Designing a minibinder for the TonB surface

The surface covered by this binder combines a β-strand edge, a patch of prolines and aromatic rings, and an arginine-rich helix. It belongs to the energy transducer TonB from Thioalkalivibrio sp., possibly a single domain of that protein. The structures and binding changes described here all come from computation, and none from experiment.

The target sequence is: MEEGDGEPFEEPGFGAAYLNNPPPEYPRISQRRREQGTVVLWVSVAADGSPVNWRVERSSGHERLDDAALEAVSGWRFEPARRGNRPVAASVLVPMEFRLQ

The starting binder, 92 residues long, is: NDPDEEKEEFEHGDWKITVIVIFPEPGEDYYLINVQLVSTVPPQWWVIYAMQIPVDPKKSFEDVKKEAREIAIKLAEKVSKENPLNMRELLQ

Structure prediction before any mutation:
């Protein structure tokens, strides 16, 4: 570790436009049943930016919405975390909010 | 391409907006509408809305798409007023 205390840390990124990470689809059954809520996913991202593992950290209260969120993130790409200019493995929380209008 | 839906993508402010209009199933008297709001600037978050537009014999399908687009823009403007720092409350 060269200058540990002085190096900035950046969390993994998932929202830059060039990544093309689509949001989950609102399940049609959930729309008809009037289900809504926020899913928070935990995603472990390797130093090369690949997602290594993901899970529901906080459920929306509806398994169908949680599954839609997991399906979406399974195809995502990430920017790795960085310490200074060096990519490092780290995790990130990904919120996905399903709202009825 | 799903033949029972039509999709439009556009940008408004700091949002990429996707509007999906889903044709009624037999026996239904509503279109299902999805509006996906994806922030193009940090902090990144996704808001996915679902709603219904009643079938109206005096409205064309083009009228329904226009209504859905107008609603989507209003939703994006509404969400833009929400405080991003409240994300911790959403993450509990």
């Amino acid at each position: 570790m060269e200058e540990g205390d002085g190096e900035p840390f950046e969390e993994p990124g998932f929202g830059a436009a060039y990544l093309n990470n689509p949001p989950p689809e609102y399940p049609r059954i959930s729309q008809r049943r009037r289900e809504q809520g926020t899913v928070v996913l935990w995603v472990s991202v390797a130093a090369d930016g690949s997602p290594v593992n993901w899970r529901v950290e906080r459920s929306s209260g509806h398994e169908r919405l949680d599954d839609a969120a997991l399906e979406a993130v399974s195809g995502w790409r990430f920017e790795p975390a960085r310490r200074g200019n060096r990519p490092v493995a780290a995790s990130v929380l990904v919120p996905m909010e399903f709202r009825l209008q | 391409n799903d033949p029972d839906e039509e999709k439009e993508e556009f940008e408004h402010g700091d949002w990429k907006i996707t509007v999906i209009v889903i044709f009624p199933e037999p026996g239904e008297d509503y279109y299902l509408i999805n509006v996906q709001l994806v922030s193009t600037v940090p902090p990144q978050w996704w808001v996915i809305y679902a709603m219904q537009i009643p079938v109206d014999p005096k409205k064309s399908f083009e009228d329904v798409k226009k209504e859905a687009r107008e609603i989507a823009i209003k939703l994006a403007e509404k969400v833009s007023k929400e405080n991003p720092l409240n994300m911790r409350e959403l993450l509990q």

The binder's fourth strand pairs with the target, making backbone hydrogen bonds from W46, I48 and A50 to the target's E97, R99 and Q101. Its side chains reach the target's F14, P23, Y26 and W76, while acidic binder residues meet the target's R28, R32 and R99. Every edit is made in the binder. Each mutant is compared with the baseline, meaning the best design so far, which is initially the starting binder.

The E28->D mutant is set against the baseline, and its predicted binding is about the same. The binder's E28, in a loop, forms a salt bridge with the target's R32. Aspartate keeps the charge but is one carbon shorter and makes no lasting contact. The binder's L75 also leaves the target's Q101. Neither contact seems essential, and the baseline stands.

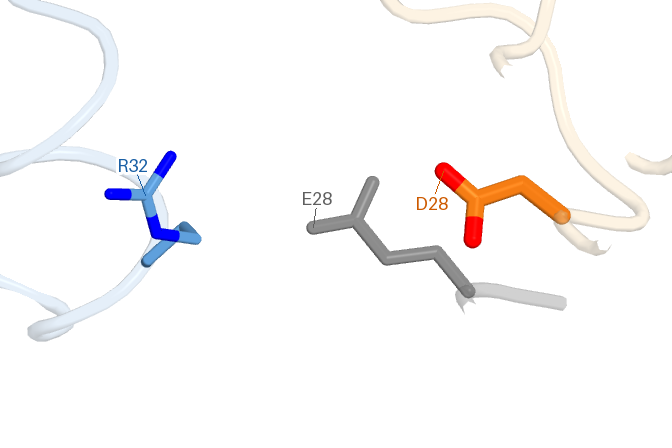
E28->D near the target's R32, with the old side chain in gray, the new one in orange and target residues in blue. These views use one predicted model apiece and draw its polar contacts as dashes; the description keeps to bonds found in a majority of the models.

Put simply, I22->Q + Y49->D is predicted to make the binder stick far less tightly. In the second strand, a hydrogen bond replaces isoleucine's packing against the target's R28. In the pairing strand, aspartate gains a hydrogen bond to the target's Q101 but loses tyrosine's bond to R99. Contacts also shift elsewhere, so the cause is uncertain, and both edits are dropped.

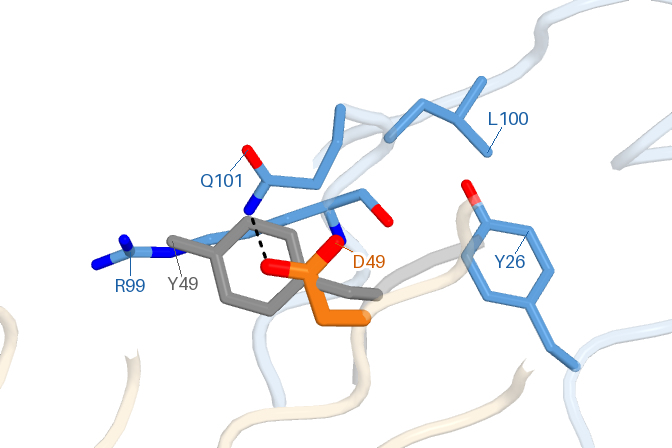
Y49->D with the target's Y26, R99, L100 and Q101.

After M51->T + Q92->N, the predicted affinity is lower. The binder's M51 lies against the target's Q101, whereas threonine hydrogen-bonds to that residue's backbone. At the binder's C-terminus, Q92 makes a backbone hydrogen bond to the target's R58, which asparagine only grazes. Either shortening could be responsible, and neither is kept.

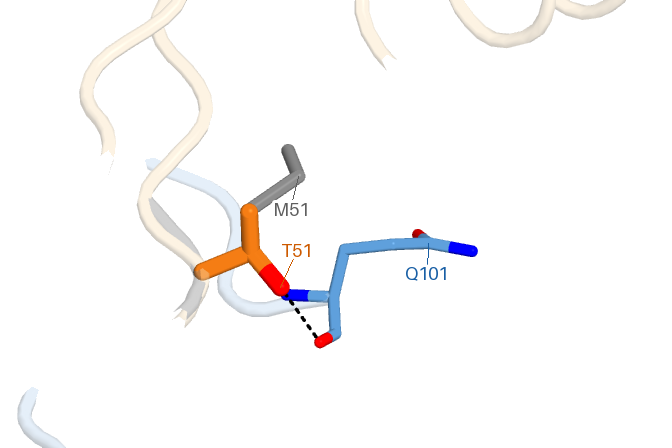
M51->T beside the target's Q101.

Computed for N34->F: essentially unaltered binding. In the binder's third strand, a hydrogen bond to the target's Q31 gives way to ring packing against the target's Y26. The binder's L85 and L90 also pick up nonpolar contacts. The gains may simply offset the loss, and N34 stays.

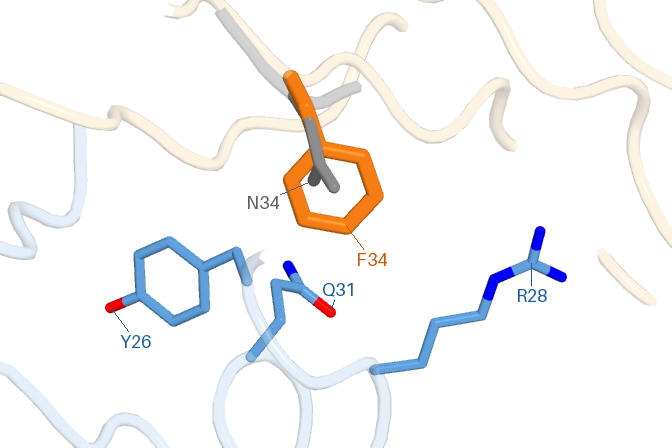
N34->F among the target's Y26, R28 and Q31.

With Y49->W, predicted binding weakens sharply. Tryptophan still rests against the target's R99 and Q101 and also reaches L100, but the hydrogen bond to R99 disappears, as does the binder's L75 contact with Q101. This lone edit suggests that tyrosine's shape and hydroxyl matter more than extra aromatic surface. It is discarded.

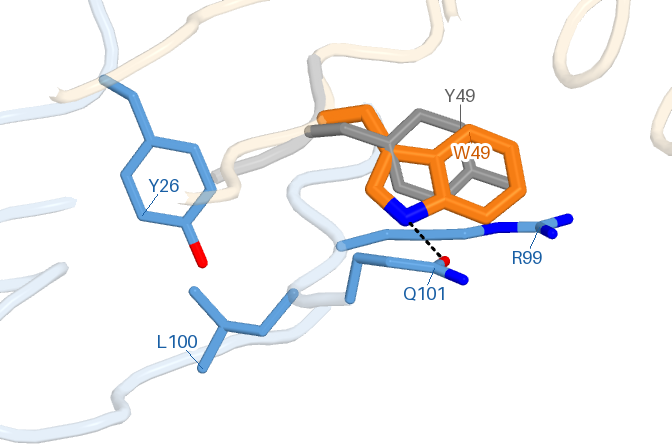
Y49->W with the target's Y26, R99, L100 and Q101.

When it comes to I48->H, modelled binding gets worse. The binder's I48 nestles against the target's P23, P24 and Y26. Histidine preserves the strand pairing, hydrogen-bonds to the P24 backbone and touches F98, but gives up P23 and Y26. The new bond apparently does not repay the lost packing, so isoleucine remains.

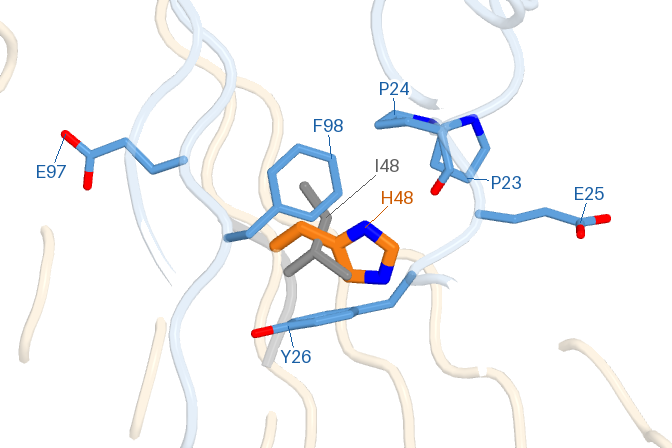
I48->H with the target's P23, P24, E25, Y26, E97 and F98.

The V38->W + L90->E mutant is compared with the baseline, and predicted binding is indistinguishable. In the third strand, valine touches only the target's P23, while tryptophan spreads from N20 to P23. Position 90, in the binder's second helix, is marginal to the interface with either residue. The binder gains hydrogen bonds to the target's backbone, though its Q44 leaves the target's F14. A wider footprint brings no evident benefit, and the baseline is unchanged.

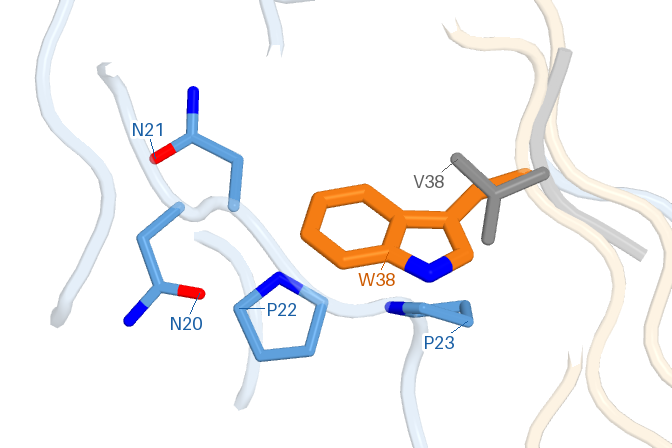
V38->W over the target's N20, N21, P22 and P23.

In short, L75->K + Q92->H is expected to loosen the binder's hold. Lysine in the first helix scarcely reaches the target's Q101, where leucine sat, and the binder's M51 loses that contact too. Histidine forfeits the backbone hydrogen bond to the target's R58. Both Q92 replacements lose this bond, but each has a companion edit that could explain the decline. The pair is set aside.

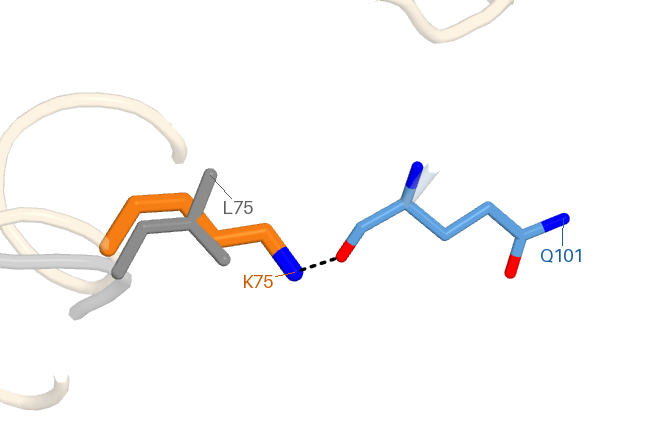
L75->K near the target's Q101.

After Q44->E + V79->E, the computed affinity is lower. Loop residue 44 lies against the target's F14 and G15 as either glutamine or glutamate. In the first helix, E79 forms a salt bridge with the target's R99, which valine hardly reached. The contacts do not explain the decline, though the cost of stripping water from new charges may contribute. Neither edit is retained.

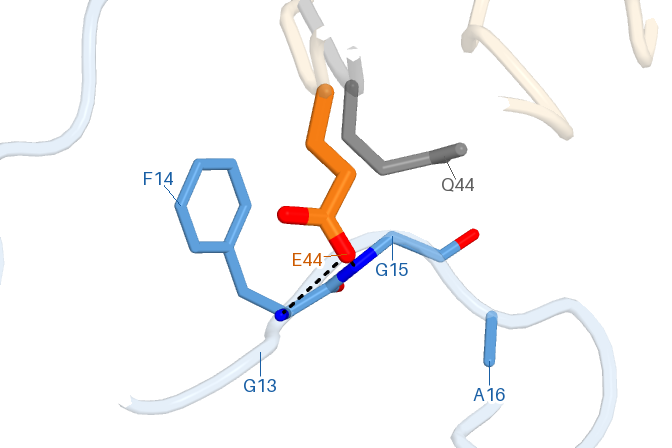
Q44->E beside the target's G13, F14, G15 and A16.

Computed for Y49->W + L90->A: much weaker binding. Tryptophan again reaches the target's L100 and loses the hydrogen bond to R99. Alanine at 90 makes a backbone hydrogen bond to the target's R58, which leucine only brushed. Since Y49->W alone gives a similarly large drop, it is the likely cause, and this mutant is dropped too.

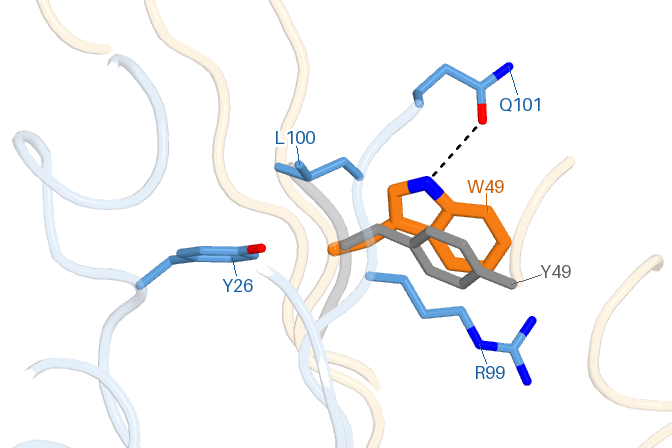
Y49->W with the target's Y26, R99, L100 and Q101.

With Q44->K + W46->F, predicted binding improves. Lysine keeps the contacts with the target's F14 and G15. Phenylalanine, like tryptophan, sits against the target's F14, P23 and W76 and preserves the backbone pairing with E97. Elsewhere, the binder's W45 gains a hydrogen bond to the target's E97, and its L85 meets the target's P95. The smaller ring may seat better, or the positive charge may help, but the two cannot be separated. Both edits enter the baseline.

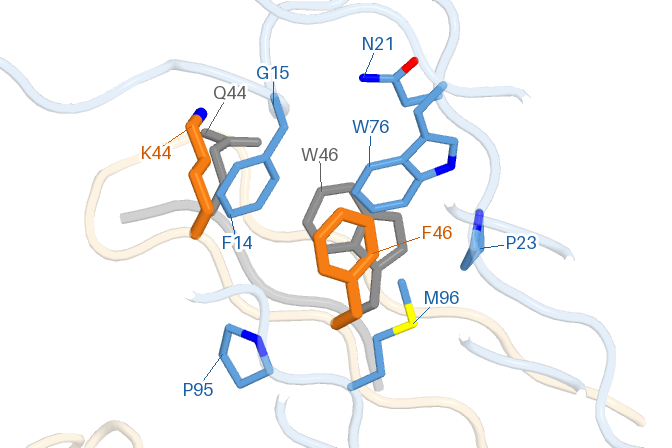
Q44->K + W46->F with the target's F14, G15, N21, P23, W76, P95 and M96.

As for I48->N + L91->M, modelled binding stays about where it was. Asparagine, like histidine, hydrogen-bonds to the target's P24 backbone, but it retains the Y26 contact while shedding isoleucine's other packing. In the second helix, residue 91 shifts from the target's L93 to V40. Keeping Y26 may be why this polar residue is tolerated, although methionine could be compensating. The baseline stands.

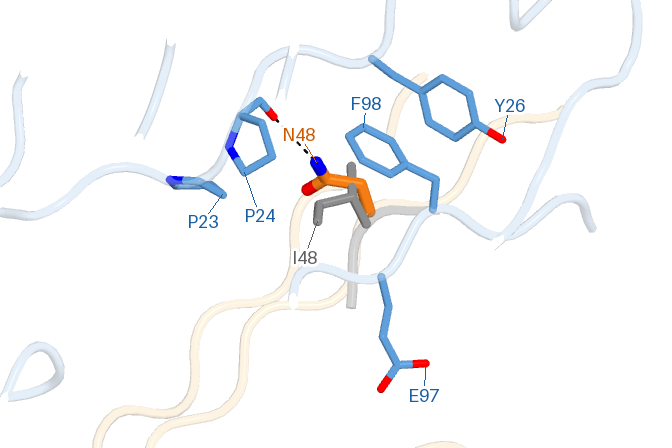
I48->N with the target's P23, P24, Y26, E97 and F98.

The W45->R mutant is set against the baseline, and its predicted binding is superior. In the pairing strand, tryptophan's hydrogen bond to the target's E97 becomes a salt bridge, and the binder's V47 also settles against E97. Arginine does approach the target's positively charged R99, but the favorable charge pair appears to outweigh that repulsion. R45 joins K44 and F46 in the baseline.

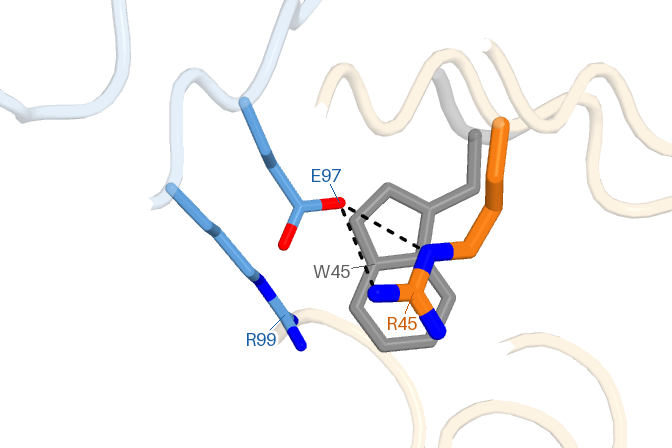
W45->R near the target's E97 and R99.

Put simply, A50->E is predicted to make the binder stick much less tightly. Glutamate keeps alanine's strand pairing and its contacts with the target's Y26 and Q31. However, the binder's D4, E5 and I22 all lose hold of the target's R28. A larger, charged side chain probably fits poorly here and disturbs the neighboring interface, so alanine stays.

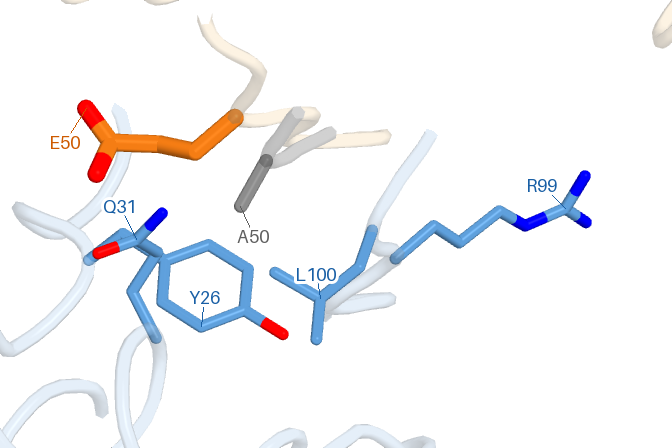
A50->E with the target's Y26, Q31, R99 and L100.

After E28->Q + E82->Y, the predicted affinity is lower. These loop edits remove the salt bridges to the target's R32 and R99, respectively, and neither new residue makes a firm contact. The binder's D4 also releases the target's R28. Since E28->D gave up R32 without apparent cost, E82 is the likelier cause, though it is never changed alone. Both glutamates remain.

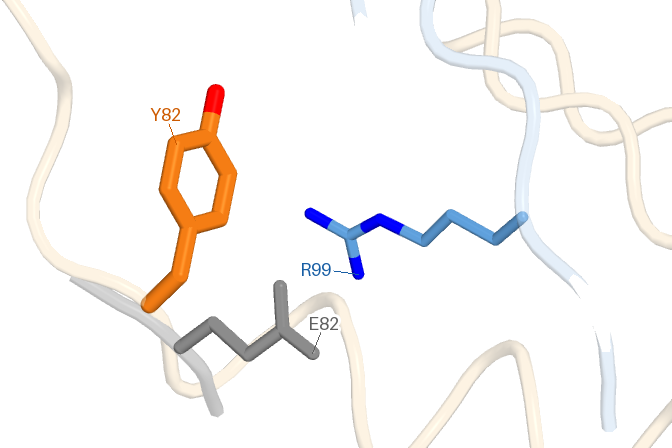
E82->Y near the target's R99.

Computed for Y49->Q: far weaker binding. Glutamine still lies along the target's R99 but does not hydrogen-bond to it, and the binder's L75 again leaves the target's Q101. Acidic, neutral polar and larger aromatic replacements all share these losses, suggesting that tyrosine both holds R99 and supports the packing around it. Y49 is kept.

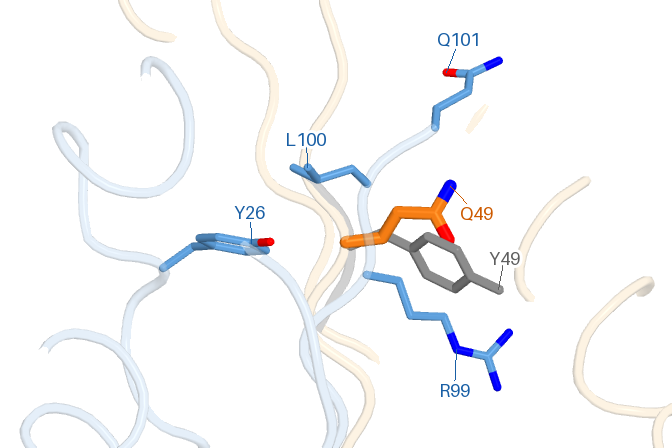
Y49->Q with the target's Y26, R99, L100 and Q101.

With I22->E + V38->E, predicted binding holds steady. E22 replaces isoleucine's packing with a salt bridge to the target's R28, while the binder's D4 and E5 lose theirs. The arginine seems merely to change partners. E38 only skims the target's N21 and P23, giving up valine's contact with P23. Neither edit is adopted.

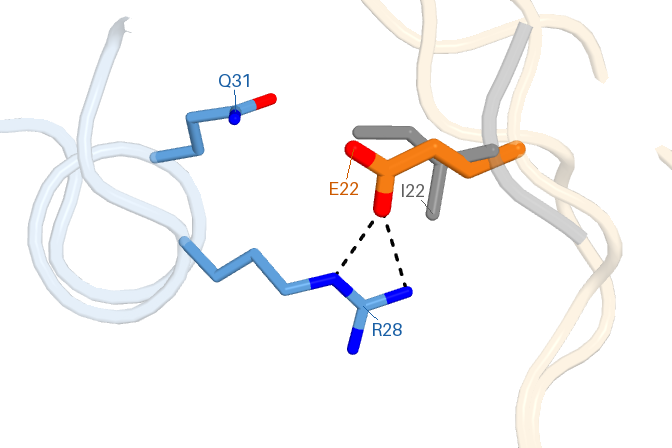
I22->E beside the target's R28 and Q31.

Now, when it comes to N34->D + F46->Y, computed binding is about the same. Aspartate keeps the hydrogen bond to the target's Q31 and gains a salt bridge to R28 as the binder's D4 loses one, apparently another exchange. Tyrosine matches phenylalanine's contacts with the target's F14, P23, W76 and M96, and its hydroxyl finds no target partner. The baseline is unchanged.

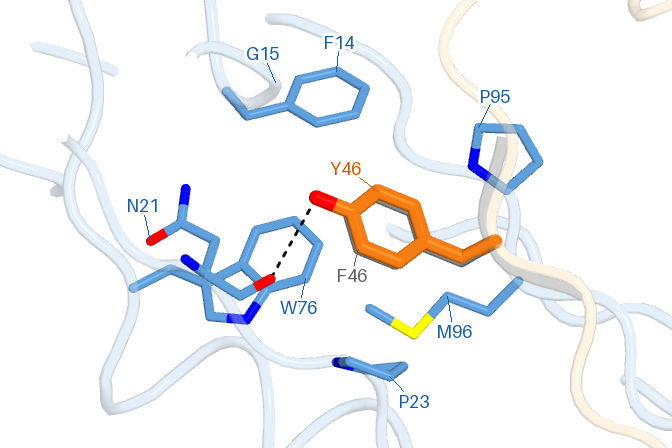
F46->Y with the target's F14, G15, N21, P23, W76, P95 and M96.

The best design overall carries Q44->K + W45->R + W46->F. It is predicted to bind far better than the starting binder, and its interface is modelled with confidence.

Its sequence is: NDPDEEKEEFEHGDWKITVIVIFPEPGEDYYLINVQLVSTVPPKRFVIYAMQIPVDPKKSFEDVKKEAREIAIKLAEKVSKENPLNMRELLQ

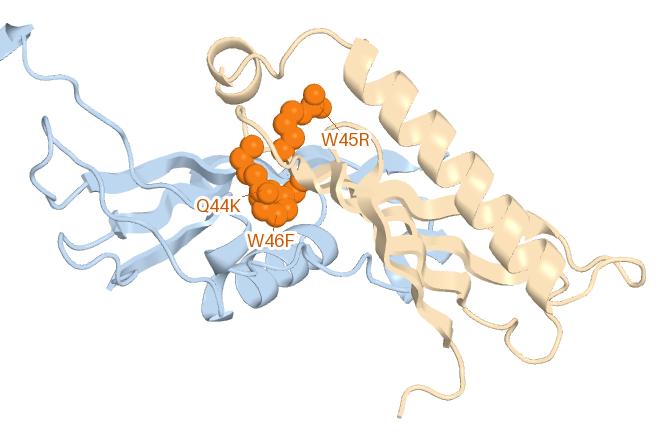
The final complex, with the target in pale blue, the binder in pale orange and the side chains that differ from the start as orange spheres.

The predictions favor a binder whose strand pairs with the target from E97 to Q101. Along that strand, they favor arginine at 45 facing the target's E97, phenylalanine or perhaps tyrosine at 46 against F14, P23 and W76, a residue at 48 that stays against Y26, as isoleucine does, tyrosine at 49 to hold R99, and a small alanine at 50. Lysine at 44 is supported only together with F46. Beyond the strand, the evidence is softer, but it favors keeping the binder's E82 near the target's R99, M51 and L75 against Q101, and Q92 by R58.

The modelled results argue most strongly against replacing Y49 or putting glutamate at 50, and also against histidine at 48. Binder positions 28, 34, 38 and 90 appear more forgiving. Adding acidic partners for the target's arginines brings no predicted gain in these mutants, whereas a positive partner for its E97 does.